A designed minibinder on a CsgH-like domain: mutations at the interface, with worked answers

The surface that the binder covers is made mostly of two strands of the target, plus the short loop leading into one of them. It is a mixed patch. Arginines and aspartates supply charge, serines, threonines and a glutamine supply polarity, and an isoleucine and a leucine offer a small greasy area. Exposed strand backbone runs through it all, ready for hydrogen bonds. The target is a CsgH-like domain-containing protein from Devosiaceae, and the binder is a minibinder of 80 residues. Both the structures and the effects on binding are computed, judged by a model's view of the interface, and nothing here is measured.

Target sequence: MNCDIVKVETPSSIELVGKVSSSEPAEGSYHFVIEKQGPSGRSDITQSGDFLIGAGDGEEEVGRVTLDMDPSAFYVAHLVIEWNGGEIDCRYDSRN

Starting binder sequence: QKRYPIKIKFDEKTKKMKYKDFENKQKYVKLKKKPEALKVGDQTIEMNADETIVSFDSKENAEKFLKEFEKALEEFKKKQ

Predicted complex (target, then binder):
Amino acid sequence: MNCDIVKVETPSSIELVGKVSSSEPAEGSYHFVIEKQGPSGRSDITQSGDFLIGAGDGEEEVGRVTLDMDPSAFYVAHLVIEWNGGEIDCRYDSRN
Amino acid sequence: QKRYPIKIKFDEKTKKMKYKDFENKQKYVKLKKKPEALKVGDQTIEMNADETIVSFDSKENAEKFLKEFEKALEEFKKKQ
Repeated sequence: MNCDIVKVETPSSIELVGKVSSSEPAEGSYHFVIEKQGPSGRSDITQSGDFLIGAGDGEEEVGRVTLDMDPSAFYVAHLVIEWNGGEIDCRYDSRN
Repeated sequence: QKRYPIKIKFDEKTKKMKYKDFENKQKYVKLKKKPEALKVGDQTIEMNADETIVSFDSKENAEKFLKEFEKALEEFKKKQ
């Protein structure tokens, strides 16, 4: 079980995509949090739900948030994956 | 620090976009189909999750988001 957070950036937007992958069939739950911190304050988006990776190797998208580009802000994301085999997490920080 | 959450969930069974404001008042809009995503102010909310929570550290920003969210829902409903 692996997770990743992928950034896709354009001049007008930043997109953060949560992903979960497994070489074996698996099912579980996810919790994907994106924080935006800027001069006007802090905001958060949390998306949660279940995932299913069927027979055959696969990767599933477990969240996608698109924000207008704000050069005065930074973004922190945290993806938590839970299944009967345990828990993993991955992080993204736009300042790194 | 005080948080002002807005909770959003599409009910597949009833086709209602349900949301709860930061005062826990439940509201909904009936739709013909679930939107894939909604553009709400400076962000796009994908409807693939079971639940989405958008939170702010100021009441003013939460009120602004709520107004933009309701506007986006009405625009989507009109285009169905």

In the starting model, the binder's strand 6, residues 50 to 56, lies along target residues 43 to 49, with backbone hydrogen bonds to Ser48, Thr46 and Asp44. Its strand 5 lies near target residues 64 to 67, and Thr44 there bonds backbone to backbone with target Thr66. Around these strands sit the binder's charged residues: Arg3 pairs with target Asp44, Lys39 with target Asp68, and Asp42 with target Lys36. Each mutant below starts from the best design so far, and its mutations are kept only if predicted binding improves.

Binder residue 49 sits in the loop between strands 5 and 6. What does the mutation Ala49Ile do?
Result: It is predicted to diminish binding sharply, and the best design so far stays as it was. Ala49 rests against target Gln47, and Ile49 still does. What disappears is the neighbouring hydrogen bond from the backbone of binder Glu46 to Gln47. The larger side chain may be crowding this tight loop.

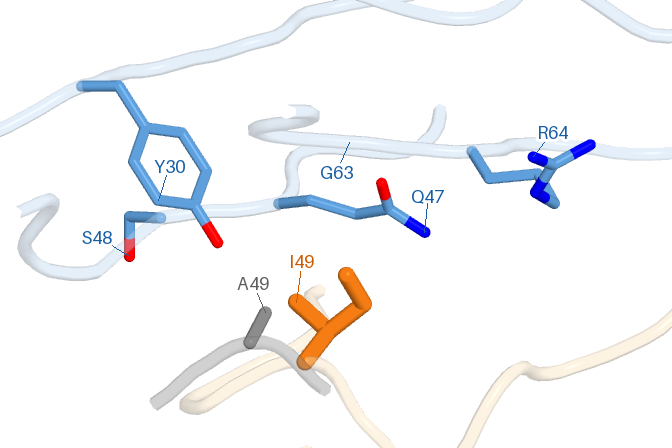
Close-up of Ala49Ile, with the old side chain in gray, the new one in orange and target residues including Gln47 and Arg64 in blue. Only one of the repeated predictions is pictured each time, with dashes for its possible hydrogen bonds; the text counts only contacts that most of the models share.

Binder residue 57 lies in the loop just after strand 6. What follows from the mutation Asp57Trp?
Result: Predicted affinity hardly moves, so the mutation is not kept. Asp57 touches target Gly41 and Arg42 and holds Arg42's backbone through both its own backbone and its side chain. Trp57 loses those hydrogen bonds but lies against target Arg42, Ser43 and Asp44, while binder Arg3 loses its salt bridge with Asp44. The broad aromatic contact may roughly repay what is lost.

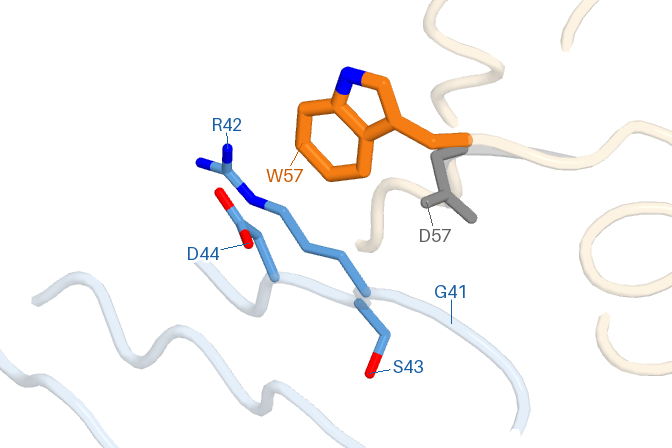
Close-up of Asp57Trp beside target Gly41, Arg42, Ser43 and Asp44.

Binder residue 52 is in strand 6. How does the mutation Thr52Tyr fare?
Result: Predicted affinity falls, and the best design so far is unchanged. Thr52 contacts target Gln47; Tyr52 reaches both Gln47 and Ile45. Yet the backbone hydrogen bond from binder Glu46 to Gln47 is gone. Perhaps the bulky ring disturbs its surroundings more than its extra contact helps.

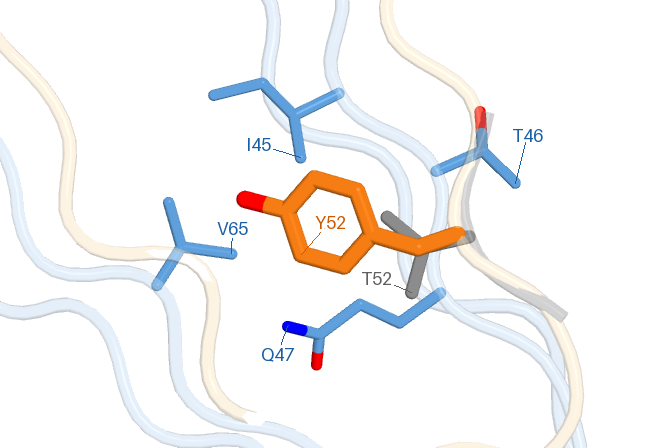
Close-up of Thr52Tyr with target Ile45, Thr46, Gln47 and Val65.

Binder residue 50 opens strand 6. What does the mutation Asp50Pro change?
Result: It is predicted to diminish binding, and it is dropped. Asp50 shares a backbone hydrogen bond with target Ser48, touches target Gly49, and sits near the like-charged target Asp50. Pro50 keeps the glycine contact and removes the charge clash, but the bond to Ser48 is lost. Proline has less capacity for backbone hydrogen bonding than other residues, which probably matters in a strand.

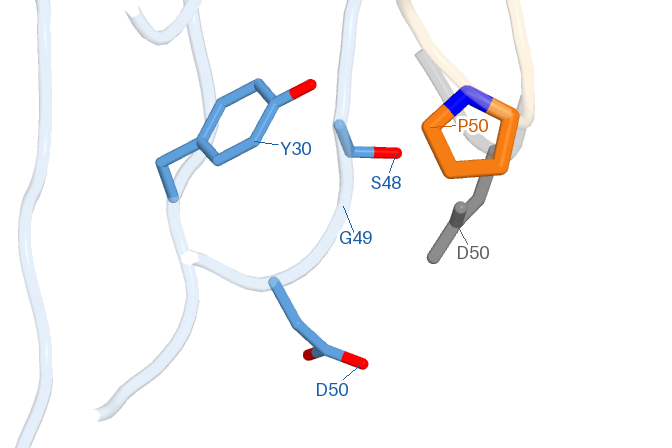
Close-up of Asp50Pro with target Tyr30, Ser48, Gly49 and Asp50.

Four mutations now come together: Gln43Glu and Thr44Ser in strand 5, Glu51Leu in strand 6, and Asp57Asn in the loop after it. What is their joint effect?
Result: Predicted affinity falls, and none of the four is kept. Glu43 keeps Gln43's contact with target Leu67 but not the one with Ile45. Ser44 and Leu51 keep their backbone bonds to target Thr66 and Ser48, and Asn57 keeps its hydrogen bonds to Arg42 but not its contact with Gly41. Nearby, binder Lys39 and Asp42 lose their salt bridges with target Asp68 and Lys36, and Asp42 also loses its backbone bond to Asp68. A new salt bridge from binder Glu46 to target Arg64 does not make up for this. An added negative charge at 43 may contribute, but the mutant cannot separate the four effects.

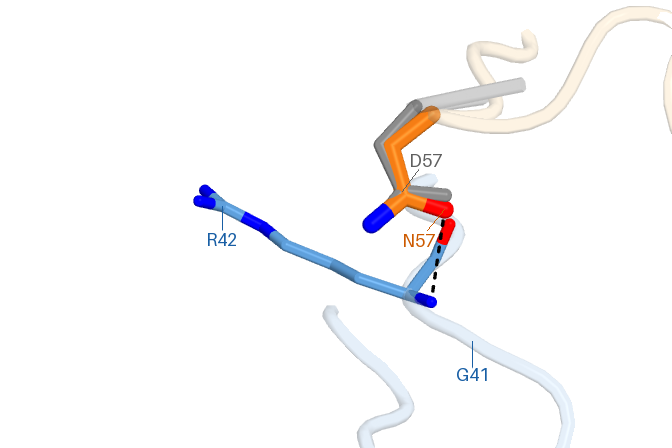
Close-up of Asp57Asn, one of the four mutations, with target Gly41 and Arg42.

Binder residue 45 is in strand 5, at the margin of the contact area. What does the mutation Ile45Lys do?
Result: Predicted affinity drops steeply, so Ile45 remains. Ile45 has only a faint contact with target Gln47, and Lys45 an equally faint one with target Ile45. Binder Gln43 also loses its contact with that isoleucine. These changes look too small to explain so large a fall; exchanging a greasy side chain for a charged one is a plausible cause.

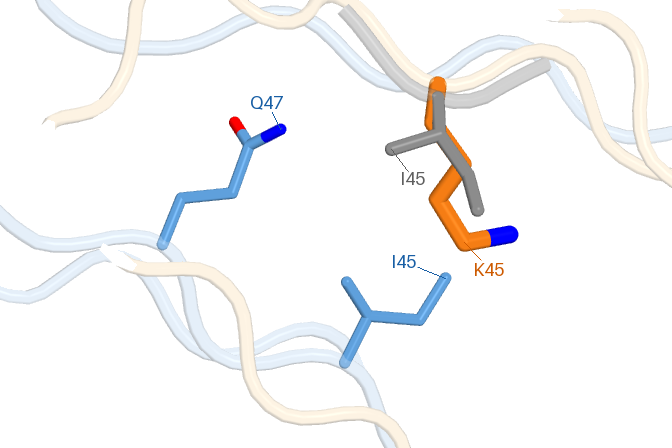
Close-up of Ile45Lys with target Ile45 and Gln47.

Binder residue 51 is in strand 6. What happens with the mutation Glu51Gly?
Result: It is predicted to diminish binding, and Glu51 stays. Both residues make the same backbone hydrogen bond with target Ser48, and no other contact changes. The contacts therefore do not explain the result.

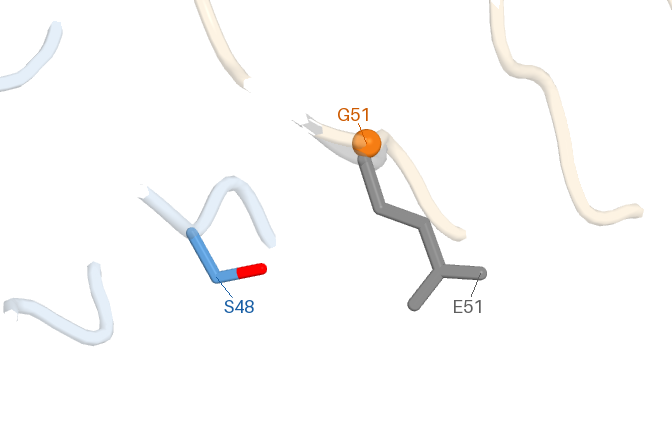
Close-up of Glu51Gly with target Ser48.

Back in the loop at position 49, what does the long, positively charged side chain of the mutation Ala49Arg bring?
Result: Predicted binding weakens, and the alanine is retained. Arg49 keeps Ala49's contact with target Gln47, adds one with target Gly63, and forms a salt bridge with target Glu61. On paper that is a gain. The size of the side chain may again cost more than its new partners return.

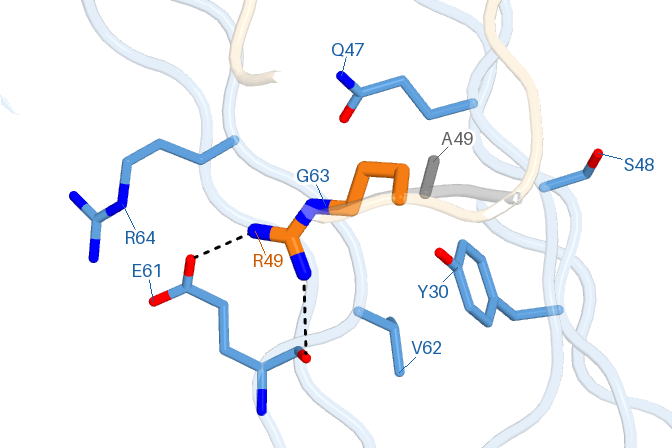
Close-up of Ala49Arg with target residues including Gln47, Glu61 and Gly63.

Binder residue 46 ends strand 5. What is the effect of the mutation Glu46Ile?
Result: Predicted affinity goes down, leaving the best design so far in place. Ile46 holds on to both of Glu46's interactions, the backbone hydrogen bond to target Gln47 and the contact with target Arg64. The losses are elsewhere: binder Lys39 no longer pairs with target Asp68, binder Asp42 now sits near that same like-charged residue, and binder Gln43 leaves target Ile45. The weakened charge pairing may account for the fall.

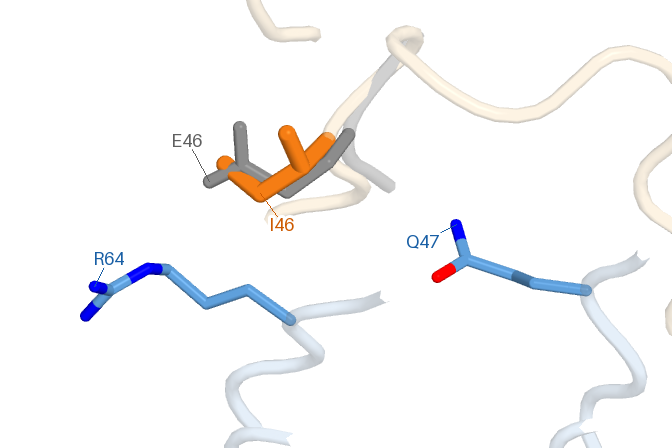
Close-up of Glu46Ile with target Gln47 and Arg64.

At position 49 again, how does the mutation Ala49Lys compare with the alanine?
Result: It is predicted to diminish binding heavily, and it is not carried forward. Lys49 stays against target Gln47, and its side chain gains a hydrogen bond to the backbone of target Val62. Meanwhile binder Glu46 comes close to target Glu61, a like charge. As with arginine, a long side chain finds a partner without a predicted benefit, which fits the idea that space is limited here.

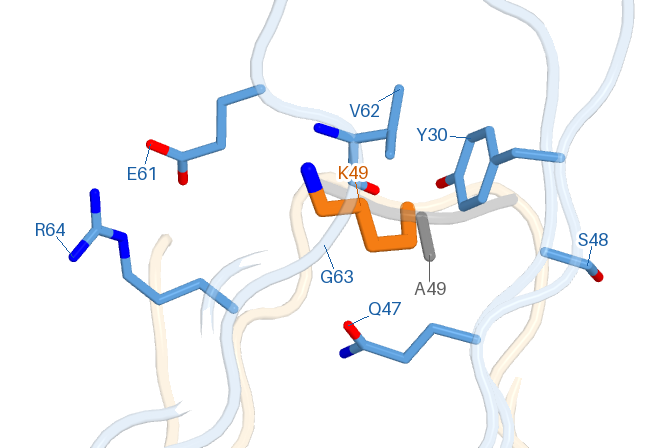
Close-up of Ala49Lys with target residues including Gln47, Glu61 and Val62.

At position 51, what does an aromatic side chain do, in the mutation Glu51Tyr?
Result: Predicted affinity stays about level, so Glu51 is kept. Tyr51 preserves the backbone bond to target Ser48 and adds a side-chain hydrogen bond and direct contact with the same serine. The gain may be small because it all falls on one small polar residue that the backbone already holds.

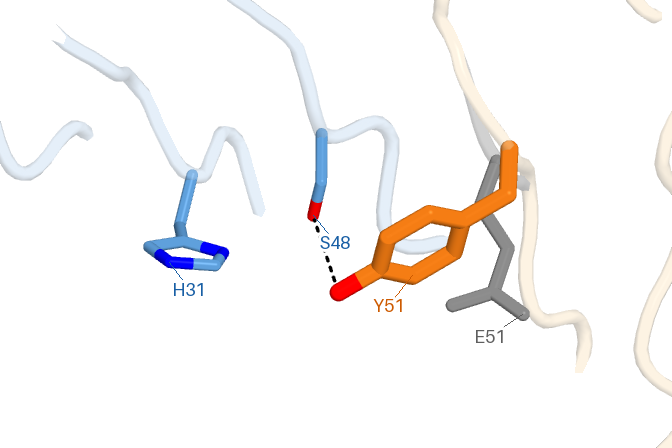
Close-up of Glu51Tyr with target His31 and Ser48.

Binder residue 3 lies in the loop near the start of the chain. What does the mutation Arg3Met do?
Result: It is predicted to boost binding, and Met3 joins the best design so far. Arg3 forms a salt bridge with target Asp44 but also sits near target Arg42, which carries the same charge. Met3 gives up the salt bridge and rests against Arg42 instead. Relief from the like charge may outweigh the lost pairing.

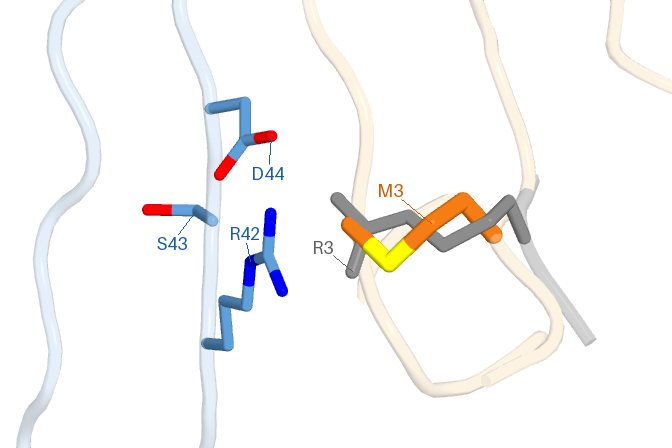
Close-up of Arg3Met with target Arg42, Ser43 and Asp44.

With methionine now at position 3, what does the mutation Met3Pro do?
Result: Predicted affinity falls a long way, and Met3 stays. Pro3 has no lasting contact with the target, so the one with Arg42 is lost. Neighbouring binder Lys2 shifts to form a salt bridge with target Glu35 and to touch target Arg42 and Asp44, but this does not compensate. The short, rigid proline probably cannot replace methionine's long, flexible side chain.

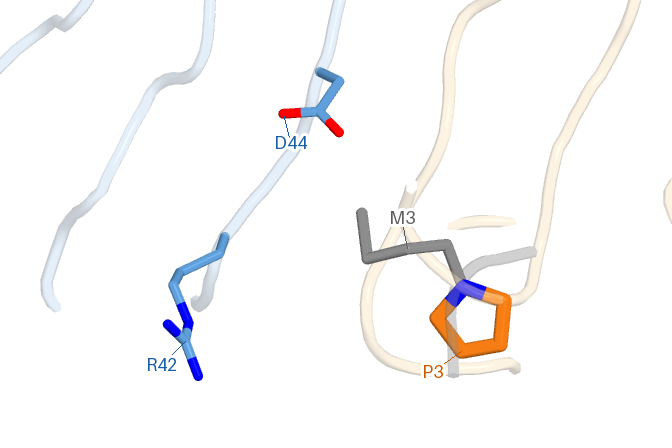
Close-up of Met3Pro with target Arg42 and Asp44.

Binder residue 43 is in strand 5, facing the greasy part of the target. What does the mutation Gln43Ile do?
Result: Predicted affinity rises, and Ile43 is carried forward alongside Met3. Gln43 and Ile43 touch the same two target residues, Ile45 and Leu67. Binder Thr52 also gains contact and a hydrogen bond with target Gln47. A greasy side chain is the more natural match for an isoleucine and a leucine, which likely helps.

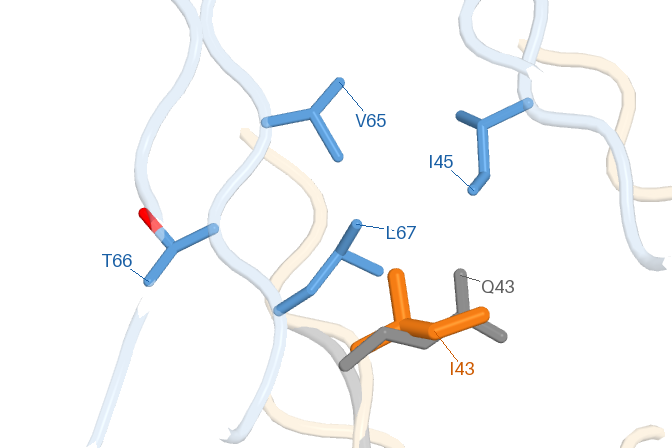
Close-up of Gln43Ile with target Ile45, Val65, Thr66 and Leu67.

Four mutations are combined next: Gln1Glu at the start of the chain, Glu46Leu in strand 5, and Glu51Tyr and Ile53Trp in strand 6. How do they do together?
Result: Together they are predicted to diminish binding severely, and all four are left out. Gln1's hydrogen bond to target Arg42 fades to a marginal contact with Glu1. Leu46 keeps its predecessor's interactions with Gln47 and Arg64, Tyr51 keeps the backbone bond to Ser48 and touches that residue, and Trp53 keeps its backbone bond to Thr46. Binder Thr52, however, loses its contact and hydrogen bond with Gln47. The large tryptophan could be responsible, but no mutant tests it alone.

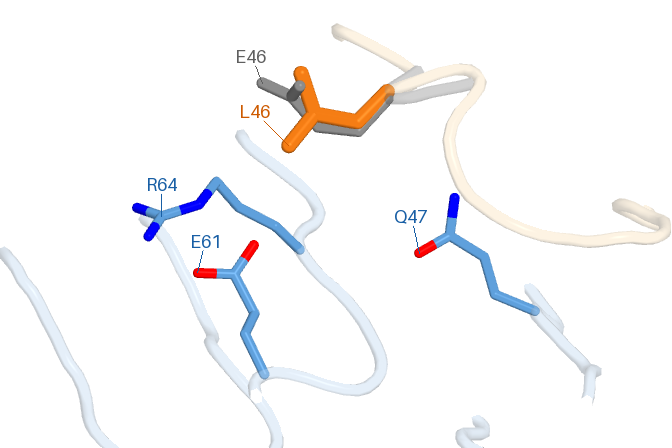
Close-up of Glu46Leu, one of the four mutations, with target Gln47, Glu61 and Arg64.

Binder residue 61 is in helix 1, near the target's loop. What does the mutation Asn61Lys do?
Result: Predicted affinity is essentially unchanged, and Asn61 is kept for now. Asn61 only grazes target Ser40, whereas the side chain of Lys61 forms a hydrogen bond to that serine's backbone. One more polar contact at the rim may simply be worth little.

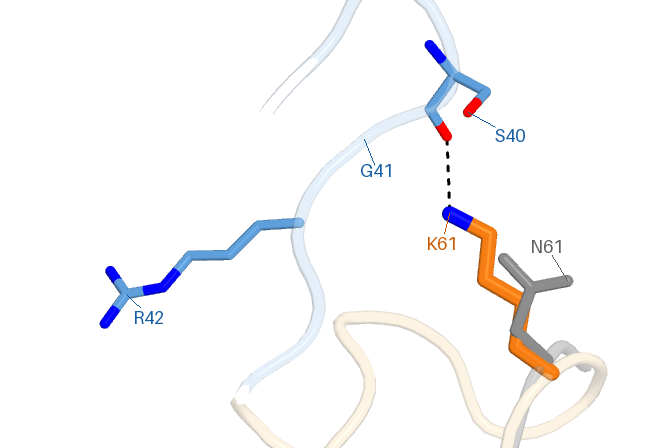
Close-up of Asn61Lys with target Ser40, Gly41 and Arg42.

Another four arrive as a group: Ile43Thr and Glu46Val in strand 5, Ala49Ile in the loop, and Glu51Arg in strand 6. What is the outcome?
Result: Predicted binding is much weaker, and the best design so far stands. Thr43 keeps contact with target Leu67 but loses Ile45. Val46 still touches Arg64 without the backbone bond to Gln47, Ile49 has no lasting contact, and Arg51 keeps its backbone bond to Ser48. Binder Lys39 and Asp42 lose their salt bridges, and binder Thr52 its hydrogen bond to Gln47. Less greasy contact at 43 may be part of the cause, though the share of each mutation is unknown.

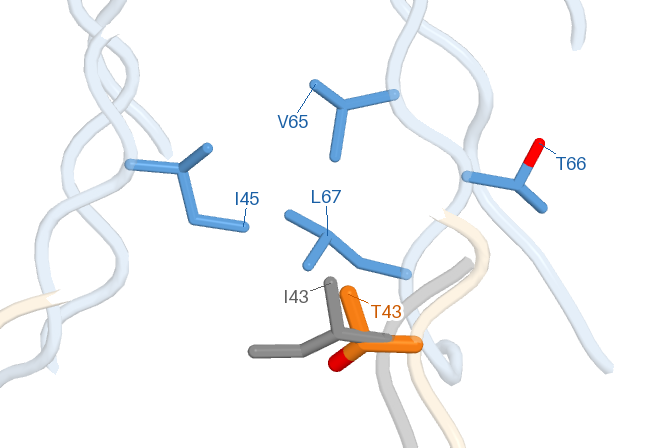
Close-up of Ile43Thr, one of the four mutations, with target Ile45, Val65, Thr66 and Leu67.

A further group holds Lys30Gly in strand 3, Glu46Gly in strand 5, Ala49Val in the loop, and Asn61Lys in helix 1. What do these do together?
Result: Predicted affinity rises, and all four enter the best design so far. Position 30 has no lasting contact before or after. Gly46 gives up Glu46's side-chain contact with target Arg64 but keeps the backbone bond to Gln47 and adds a backbone-to-backbone bond with Arg64. Val49 touches target Tyr30 as well as Gln47, and Lys61 bonds to the backbone of Ser40. The extra backbone bond may help, but the credit cannot be divided among the four.

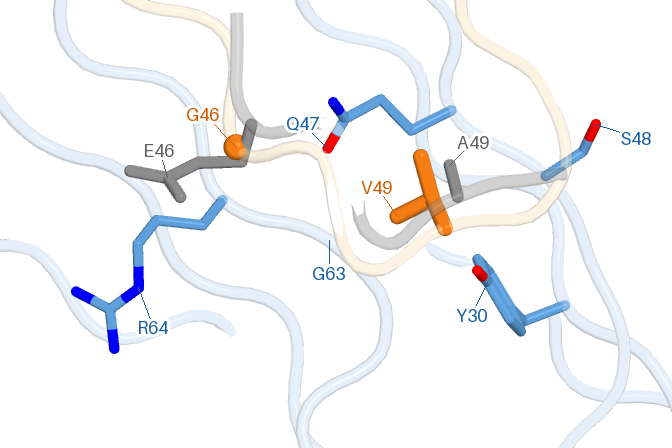
Close-up of Ala49Val and Glu46Gly with target residues including Tyr30, Gln47 and Arg64.

That last mutant is the overall best, and it is predicted to bind far better than the starting design. It carries Arg3Met, Lys30Gly, Gln43Ile, Glu46Gly, Ala49Val and Asn61Lys.

Final binder sequence: QKMYPIKIKFDEKTKKMKYKDFENKQKYVGLKKKPEALKVGDITIGMNVDETIVSFDSKEKAEKFLKEFEKALEEFKKKQ

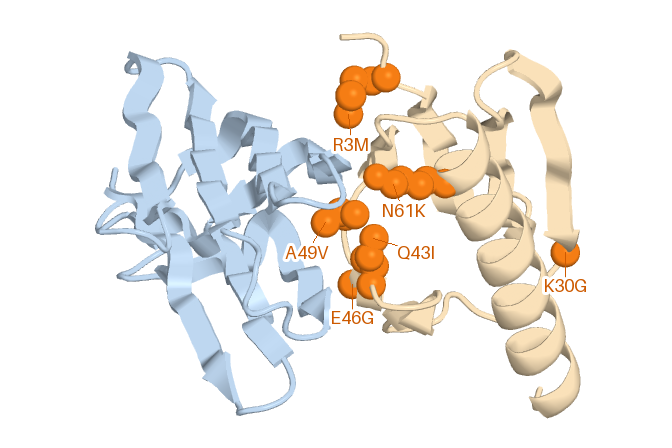
The whole final complex, with the target in pale blue, the binder in pale orange, and the side chains that differ from the start shown as orange spheres.

What does this target want from a binder? The predictions favor, first, strands that pair by backbone with the target's own. Binder residues 50, 51, 53, 55 and 57 hold target residues 42 to 48 this way, and residues 42, 44 and 46 hold Asp68, Thr66 and Arg64. Proline at 50 breaks one such bond and is predicted to hurt.

Second, they favor greasy side chains where the target is greasy. Position 43, facing Ile45 and Leu67, does best with isoleucine; glutamine is weaker, and glutamate and threonine appear only in groups that lose. Position 3, beside Arg42, favors a long uncharged methionine over arginine or proline. At 45, isoleucine is much preferred to lysine.

Third, they favor restraint in the loop at 49. Isoleucine, arginine and lysine are all predicted to do worse than alanine there, even when they find new partners. Valine appears in the best design, but only as part of a group, so its own value is unproven. The same doubt covers glycine at 46, where isoleucine alone is unfavorable.

Some positions are more tolerant. Tyrosine at 51, tryptophan at 57 and lysine at 61 each change little when tested alone, although glycine at 51 is unfavorable. At 52, threonine is preferred to tyrosine. What to avoid, then, is proline at 3 or 50, bulk at 49 or 52, and a positive charge beside Arg42 at position 3. It also seems wise to preserve the salt bridge between binder Lys39 and target Asp68, since it is missing from several weaker mutants and present in the final design. An added contact is not, by itself, a sign of stronger predicted binding.